# Side-chain swaps in a nanobody against a ParE-like toxin

The target is a type II toxin-antitoxin system ParE-like toxin domain-containing protein from Campylobacterales, possibly represented by a single domain.

Target sequence: MIFKEEFHPKIKSDLKQIDKGVVEKIKILHLNNILQDPCRYEPLKGSLSNLYSYHFRENKVEYRIAYEVKEETVIFYYMIGKRENLYKNIETRI

Starting nanobody (VHH): QVQLQESGGGLVQAGGSLRLSCAASGRTFSDLAMGWFRQAPGKEREFVAAISSGGRFTYDADSVKGRFAISRDNAKNTVYLQMNSLKPEDTAVYYCAAGRTSFLPDDESYYVYWGQGTQVTVSS

Modelled complex:
Amino acid sequence: MIFKEEFHPKIKSDLKQIDKGVVEKIKILHLNNILQDPCRYEPLKGSLSNLYSYHFRENKVEYRIAYEVKEETVIFYYMIGKRENLYKNIETRI
Amino acid sequence: QVQLQESGGGLVQAGGSLRLSCAASGRTFSDLAMGWFRQAPGKEREFVAAISSGGRFTYDADSVKGRFAISRDNAKNTVYLQMNSLKPEDTAVYYCAAGRTSFLPDDESYYVYWGQGTQVTVSS
């Protein structure tokens, strides 16, 4: 089954804070990894456990992509950013 | 294989409104992110607005935020651009475009299908 992708508008601002080379790798590699098996990755903790966190490391910086899978057919991407920033802001986007 | 046809362009006075339509041929319309771009004479084509395939998220260029609204009707295979409070600098050919993703909605390289364009002229 092919997943449809929906991106939260504030991801544009998230990407502005990320090196362009890393944004390119998100585009080419990391989003495609998620599409291949979106339920494979780790759920977030606590009240956010309906969301998944895809983890990757680029240039010695740890990044997270937070997303939700709806009805086994749609992936909603809420946030892309450094690990330390994920839990600060994500609730304003859900 | 998707074909796009814009309509609704024309001449309007500053402060006026227009609604552009883009009819898509093909049953895959609901799978596509849709966008509007515009090109004024002597300038590069620029992003105006986009809407995700499911219609949940919309994206606007700063220059049109609060004045233009993109929407879609998947039952009619049509995307719309409501343009309010028009200014002479909005004068351009407006293009409808379609792609598979709204990851970078202002990046023209994500849009595979393009319409022929419709002229919007805003007189002072």

The site combines target strand residues, including Lys4 to Phe7 and Phe76, with loop residue His8 and helical residues including Pro9, Leu15, Ile26, Lys27 and Leu31. The binder's CDR1 meets Lys4, CDR2 covers Glu6 through Pro9, and CDR3 reaches the helices. Numbering is sequential along each chain, not by an antibody scheme.

All structures and outcomes here are computed rather than measured. Each step modifies the incumbent, the best design so far.

## Step 1: Asp31 to Gln

The Gln31 variant underperforms the incumbent in predicted binding. In CDR1, Asp31 forms a salt bridge with target Lys4. Glutamine is longer and neutral, and the variant has no reliable placement, which suggests that the charge pair matters.

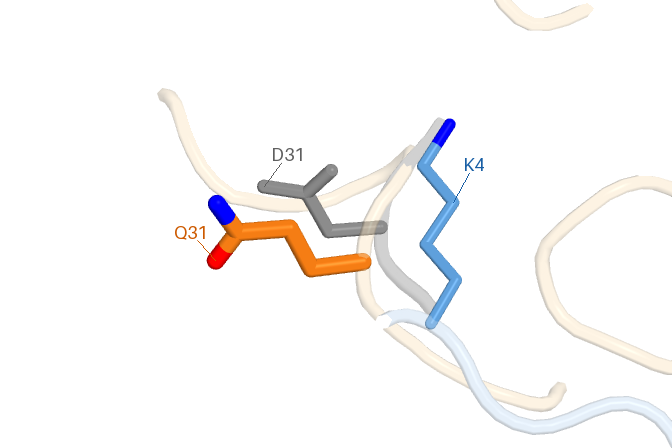
Asp31 to Gln beside target Lys4, with the old side chain gray, the new one orange and target residues blue. Dashes in these pictures mark polar contacts in a single prediction; the text counts only contacts that most of the models share.

## Step 2: Asp31 to Asn

With Asn31, predicted affinity is compromised. The binding mode is again uncertain. Asparagine nearly matches aspartate in shape, so the missing charge opposite target Lys4 is the likelier cause.

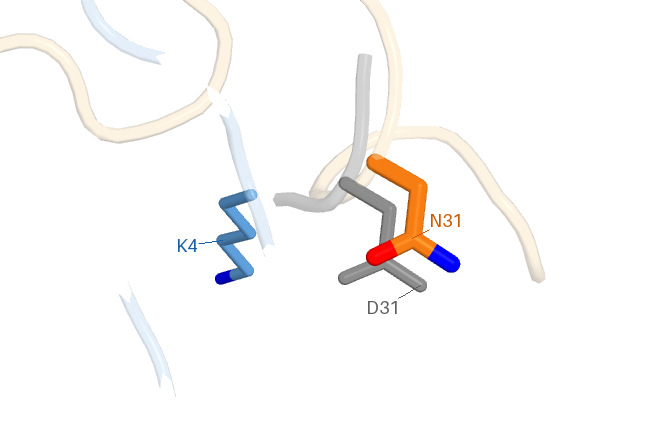
Asp31 to Asn beside target Lys4.

## Step 3: Ser52 to Ile

The modelled consequence of Ile52 is a large loss in complex formation. Ser52, in CDR2, hydrogen-bonds to target Glu6. Isoleucine leaves the complex unresolved, perhaps because its branched bulk crowds the loop there.

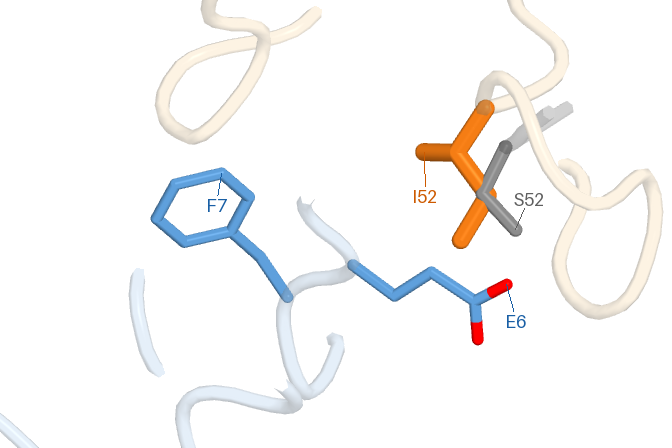
Ser52 to Ile near target Glu6 and Phe7.

## Step 4: Phe57 to Asn

Carrying Asn57, the nanobody is predicted to bind far more weakly. The CDR2 ring of Phe57 lies across target Glu6, Phe7, His8 and Pro9. A small polar amide probably cannot cover that surface, and no dependable complex emerges.

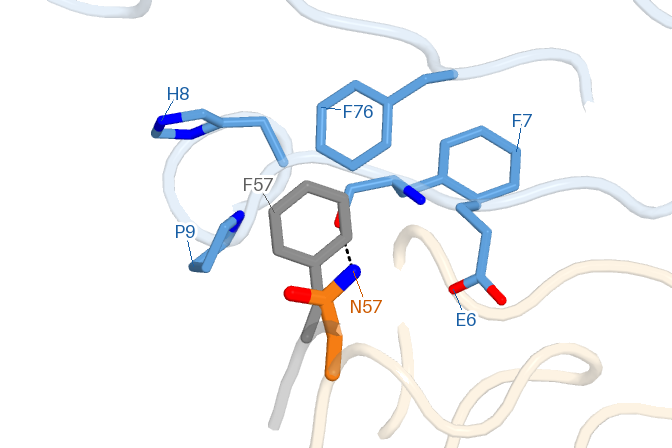
Phe57 to Asn near target Glu6, Phe7, His8, Pro9 and Phe76.

## Step 5: Gly54 to Ser and Asp106 to Glu

The variant with Ser54 and Glu106 outperforms the incumbent in predicted binding. In CDR2, Ser54 keeps glycine's backbone hydrogen bond to target Glu6 and adds another through its hydroxyl. In CDR3, Glu106 preserves the salt bridge to target Lys12. Binder Phe57 also gains contact with target Phe76. The added bond is a plausible benefit, although neither swap is tested alone. Both are carried forward.

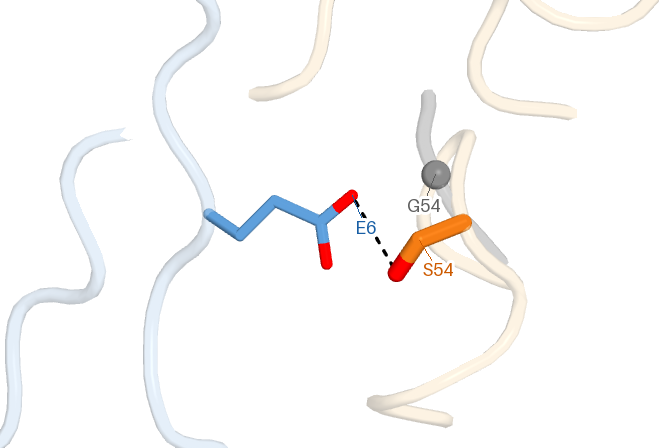
Gly54 to Ser beside target Glu6.

## Step 6: Tyr59 to Lys

With Lys59, predicted affinity falls sharply. Tyr59, in CDR2, hydrogen-bonds to the backbone of target Phe7 and rests against Pro9. The variant cannot be placed reliably, suggesting that a flexible, charged chain substitutes poorly for a polar ring.

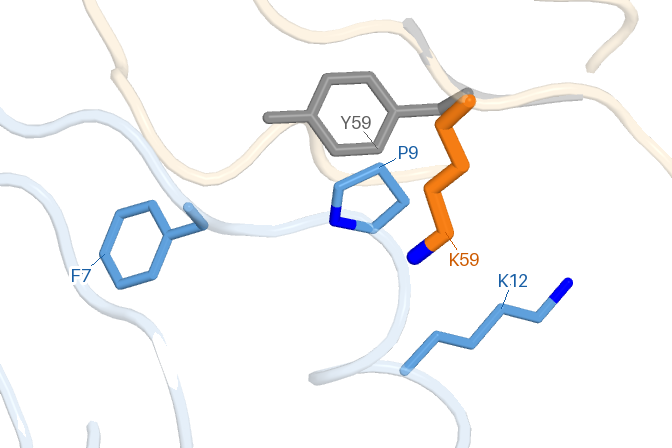
Tyr59 to Lys, laid onto the earlier design's pose, near target Phe7, Pro9 and Lys12.

## Step 7: Ser30 to Gln

Gln30 makes essentially no difference to modelled complex formation. Both side chains only graze target Lys4, so this CDR1 position appears peripheral. The incumbent keeps Ser30.

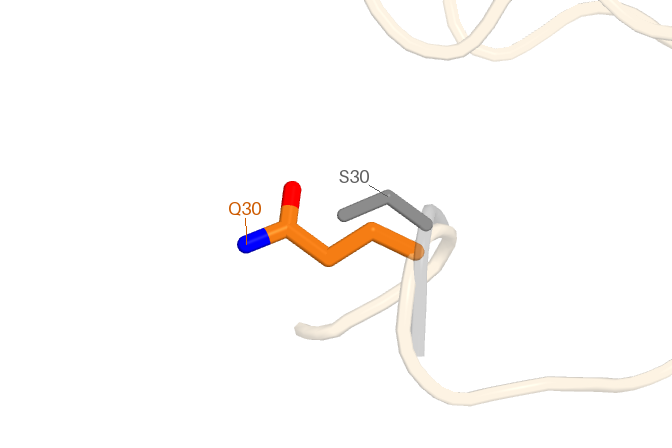
Ser30 to Gln, with no target residue close enough to be drawn.

## Step 8: Tyr59 to Ala and Ser102 to Trp

Carrying Ala59 and Trp102, the nanobody is expected to be a much weaker binder. Alanine removes the ring that engages target Phe7 and Pro9. Tryptophan adds bulk in CDR3, where Ser102 only brushes target Phe7. Either could explain the lack of a settled binding mode.

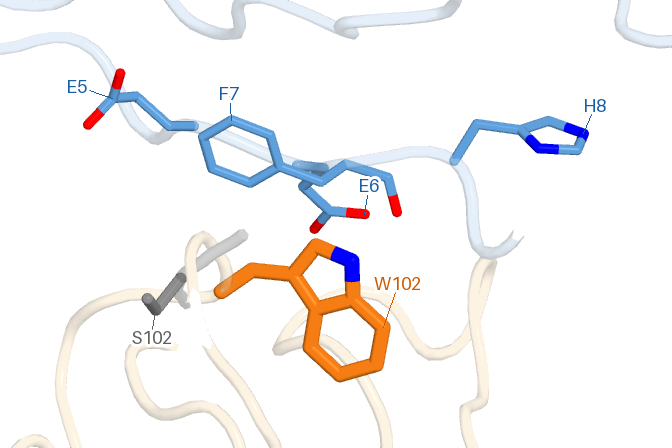
Ser102 to Trp, laid onto the earlier design's pose, near target Glu5, Glu6, Phe7 and His8.

## Step 9: Thr101 to Arg, Phe103 to Met and Tyr110 to Gln

This triple variant falls far short of the incumbent in predicted binding. All three positions lie in CDR3. Thr101 skims target Glu5 and Phe7, Phe103 sits among target Phe7, Leu15, Lys27 and Leu31, and Tyr110 leans on target Lys27. The swaps add a long cation and remove two rings, but without a trustworthy complex the cause is unassigned.

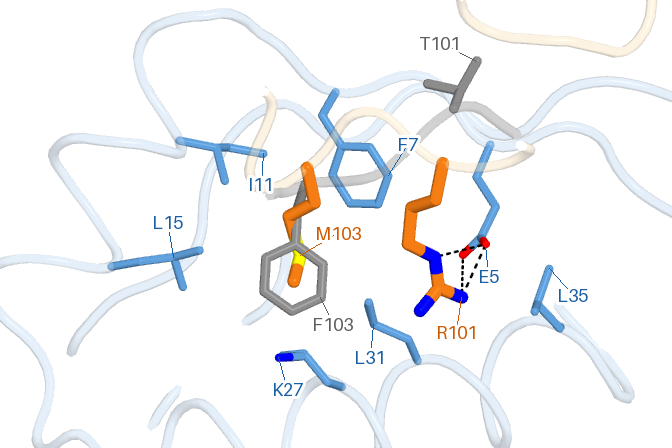
Phe103 to Met and Thr101 to Arg near target Glu5, Phe7, Leu15, Lys27 and Leu31.

## Step 10: Ser54 to His, Thr101 to Arg and Phe103 to Val

With these three swaps, predicted affinity is severely compromised. Histidine replaces a hydroxyl bonded to target Glu6, and valine has less reach into the hydrophobic patch around target Leu15. Placement is uncertain. Arg101 recurs from step 9, making it a suspect, though never an isolated one.

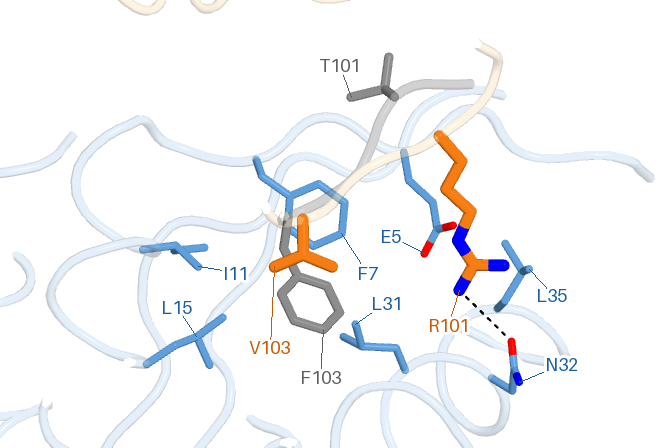
Phe103 to Val and Thr101 to Arg near target Glu5, Phe7, Leu15 and Leu31.

## Step 11: Tyr59 to Leu

Leu59 brings a large loss in modelled complex formation. No credible binding mode remains. Leucine could contact target Pro9 but has no side-chain donor for the target Phe7 backbone, so hydrophobicity alone seems insufficient.

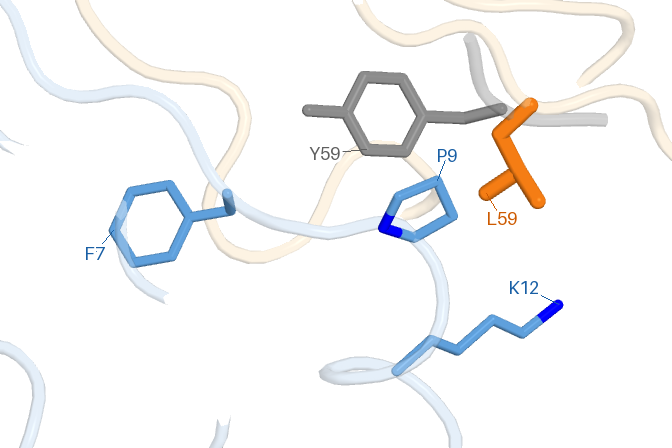
Tyr59 to Leu near target Phe7, Pro9 and Lys12.

## Step 12: Asp31 to Pro, Ser54 to Asn and Arg56 to Asn

Carrying these swaps, the nanobody is predicted to bind far less well. Proline removes the charge facing target Lys4, and Asn54 alters a hydrogen-bond partner of target Glu6. Asn56 shortens a CDR2 side chain that lies against target Phe76 and bonds to Tyr78. The complex is unresolved, and all three may contribute.

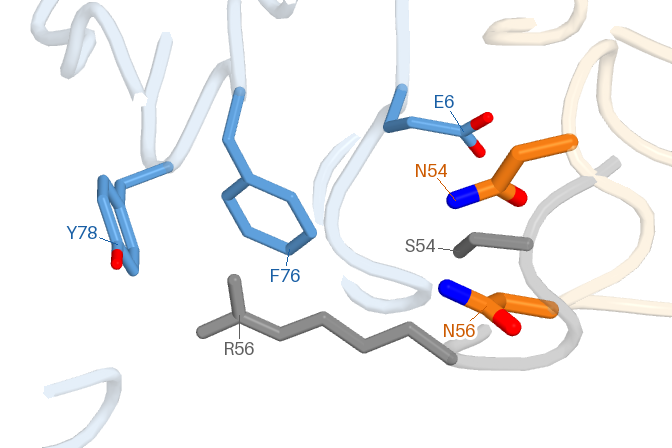
Ser54 to Asn and Arg56 to Asn near target Glu6, Phe76 and Tyr78.

## Step 13: Ser53 to Lys and Ser54 to Glu

The Lys53 and Glu54 variant greatly underperforms the incumbent in predicted binding. Both CDR2 serines hydrogen-bond to target Glu6, and their replacements give no dependable placement. Lysine may be too long, while glutamate may repel that acidic residue.

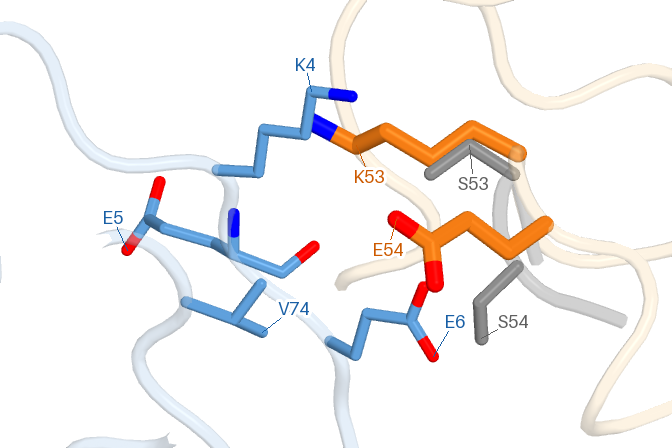
Ser54 to Glu and Ser53 to Lys near target Lys4, Glu5, Glu6 and Val74.

## Step 14: Ser53 to Arg and Thr101 to Tyr

With Arg53 and Tyr101, predicted affinity drops steeply. Both swaps enlarge small residues facing the target strand from Glu5 to Phe7, and the binding mode becomes uncertain. Crowding may outweigh any attraction between arginine and target Glu6.

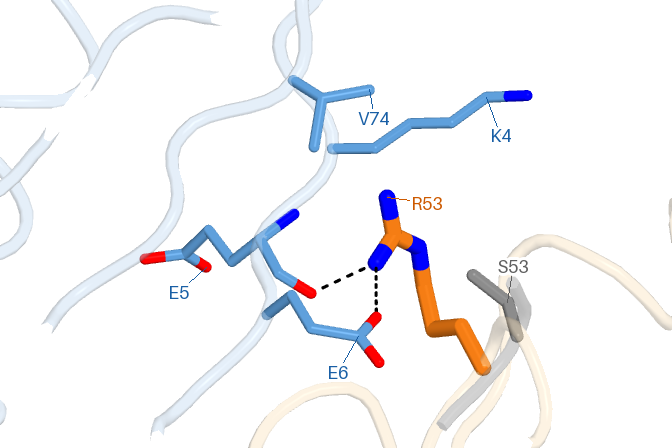
Ser53 to Arg near target Lys4, Glu5, Glu6 and Val74.

## Step 15: Ser52 to Gly

The modelled consequence of Gly52 is a gain in complex formation. Glycine gives up serine's hydrogen bond and most of its contact with target Glu6. Elsewhere, binder Asp31 gains packing against target Lys4, and binder Arg56 forms a salt bridge with target Glu68. Together with step 3, this suggests that smallness matters more here than the hydroxyl, perhaps by letting CDR2 settle. Gly52 is carried forward.

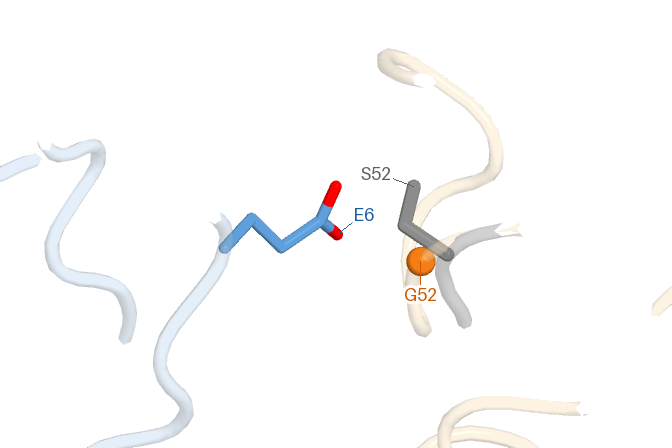
Ser52 to Gly beside target Glu6.

## Step 16: Tyr59 to His, Phe103 to Met and Leu104 to Phe

Carrying His59, Met103 and Phe104, the nanobody is predicted to bind more strongly. His59, another polar ring, retains the bond to the target Phe7 backbone and packs against Phe7 and Pro9. Flexible, nonpolar Met103 keeps phenylalanine's contacts with target Phe7, Leu15, Ile26, Lys27 and Leu31. In CDR3, Phe104 presses against target Leu15, which leucine hardly reached.

Binder Ser54 gains contact with target Phe76, and binder Thr101 bonds to the target Glu5 backbone. Binder Glu106 loses its salt bridge to target Lys12, and binder Tyr110 leaves target Lys27. No single swap can be credited, but methionine is evidently tolerated in this context, despite step 9. All three are carried forward.

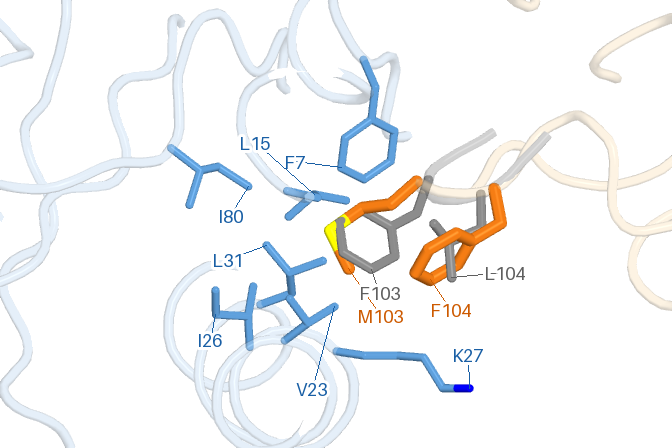
Phe103 to Met and Leu104 to Phe near target Phe7, Leu15, Ile26, Lys27 and Leu31.

## Step 17: Ser53 to Trp and Arg100 to Tyr

The Trp53 and Tyr100 variant trails far behind the incumbent in predicted binding. Trp53 trades serine's hydrogen bonds to target Glu6 for packing on target Lys4 and Val74 and a bond to the Glu5 backbone. Binder Ser30, Phe57 and Ser102 gain hydrogen bonds, but Thr101 loses its bond to target Glu5 and Met103 leaves target Ile26. The large ring may displace the loops. Neither residue at CDR3 position 100 steadily contacts the target, though an indirect effect is possible.

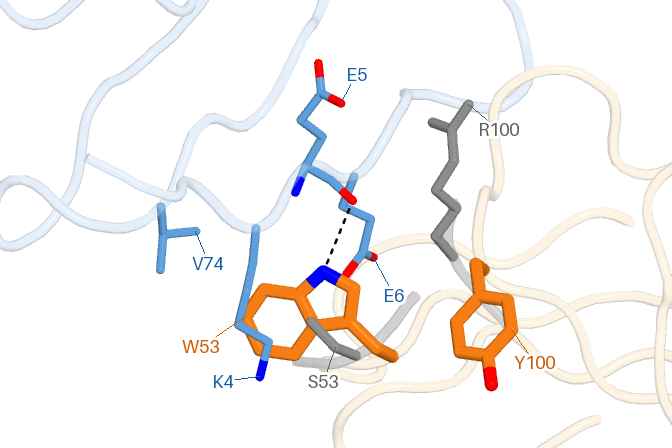
Ser53 to Trp and Arg100 to Tyr, with target Lys4, Glu5, Glu6 and Val74.

## Step 18: Thr101 to Ser, Ser102 to Gln and Met103 to Ala

With these CDR3 swaps, predicted affinity is greatly reduced. Ser101 keeps the bond to the target Glu5 backbone but loses threonine's packing, while Gln102 remains marginal. Ala103 retains only target Phe7 among its partners. New contacts from binder Phe104 to target Lys27 and binder Glu106 to target Lys12 apparently cannot offset the lost nonpolar coverage.

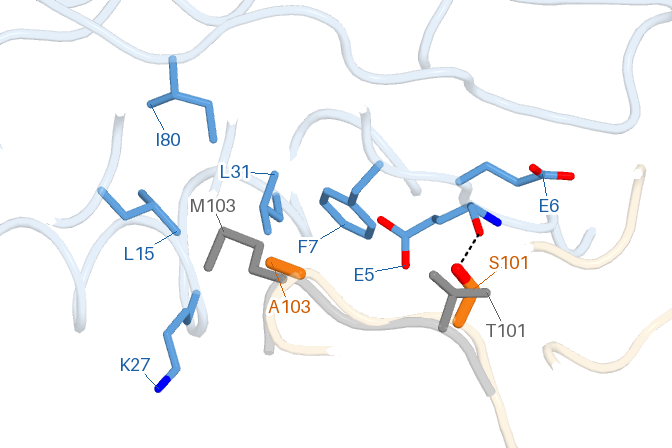
Met103 to Ala and Thr101 to Ser near target Glu5, Phe7, Leu15, Lys27 and Leu31.

## Step 19: Asp31 to Trp, Arg56 to Tyr and Thr101 to Leu

These swaps bring a large loss in modelled complex formation. Trp31 lies against target Ile2 and Lys4 without the salt bridge. Tyr56 keeps contact with target Phe76 and removes a like-charge approach to Lys70, but loses the links to Glu68 and Tyr78. Leu101 touches target Phe7 without bonding to Glu5. Binder Ser53 also loses a bond to target Glu6, and binder Ser54 leaves target Phe76. Added packing and new backbone bonds from binder Ser30 and Gly55 seem poor compensation.

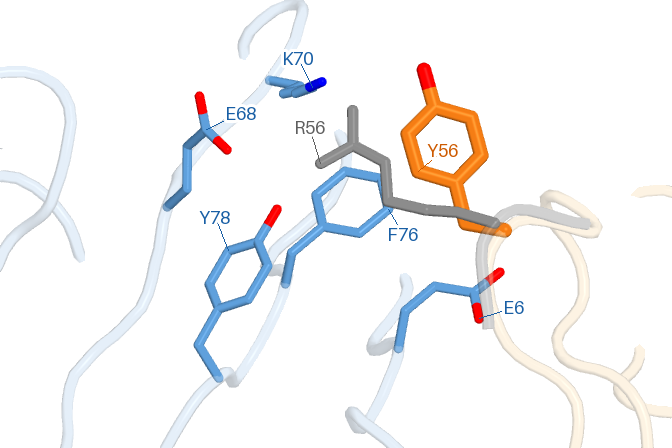
Arg56 to Tyr near target Glu6, Glu68, Lys70, Phe76 and Tyr78.

## The final design

The best design is that of step 16, carrying Gly52, Ser54, His59, Met103, Phe104 and Glu106. Its modelled interface is confident, and its predicted binding far exceeds that of the starting nanobody.

Final sequence: QVQLQESGGGLVQAGGSLRLSCAASGRTFSDLAMGWFRQAPGKEREFVAAIGSSGRFTHDADSVKGRFAISRDNAKNTVYLQMNSLKPEDTAVYYCAAGRTSMFPEDESYYVYWGQGTQVTVSS

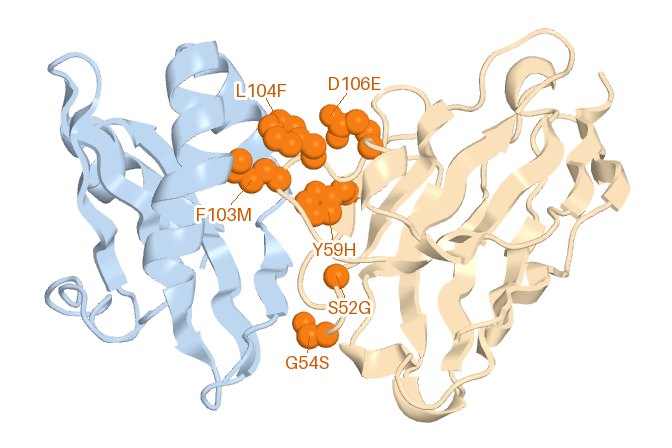
The final complex, with the target pale blue, the binder pale orange and side chains that differ from the start as orange spheres.

## What the predictions favor

Along the target strand, the predictions favor an acidic binder residue at 31 opposite Lys4, glycine at 52, and small hydroxyl side chains at 53 and 54 around Glu6. Binder Phe57 supplies broad aromatic coverage from target Glu6 to Pro9 and across Phe76 and Tyr78. Position 59 suits a ring that can hydrogen-bond to the target Phe7 backbone, either tyrosine or histidine.

Combined swaps give less direct support for binder Arg56, which reaches target Glu68 and Tyr78, and Thr101, which bonds to the target Glu5 backbone. The target patch around Phe7, Leu15 and Leu31 appears to need a sizeable nonpolar side chain at binder position 103, methionine or phenylalanine, and accommodates Phe104 alongside.

The changes to avoid are neutralizing binder position 31, adding bulk at 52 and removing the rings at 57 or 59. Larger residues at 53, 54 or 101 and small ones at 103 are also disfavored, although these appear only in combination with other swaps.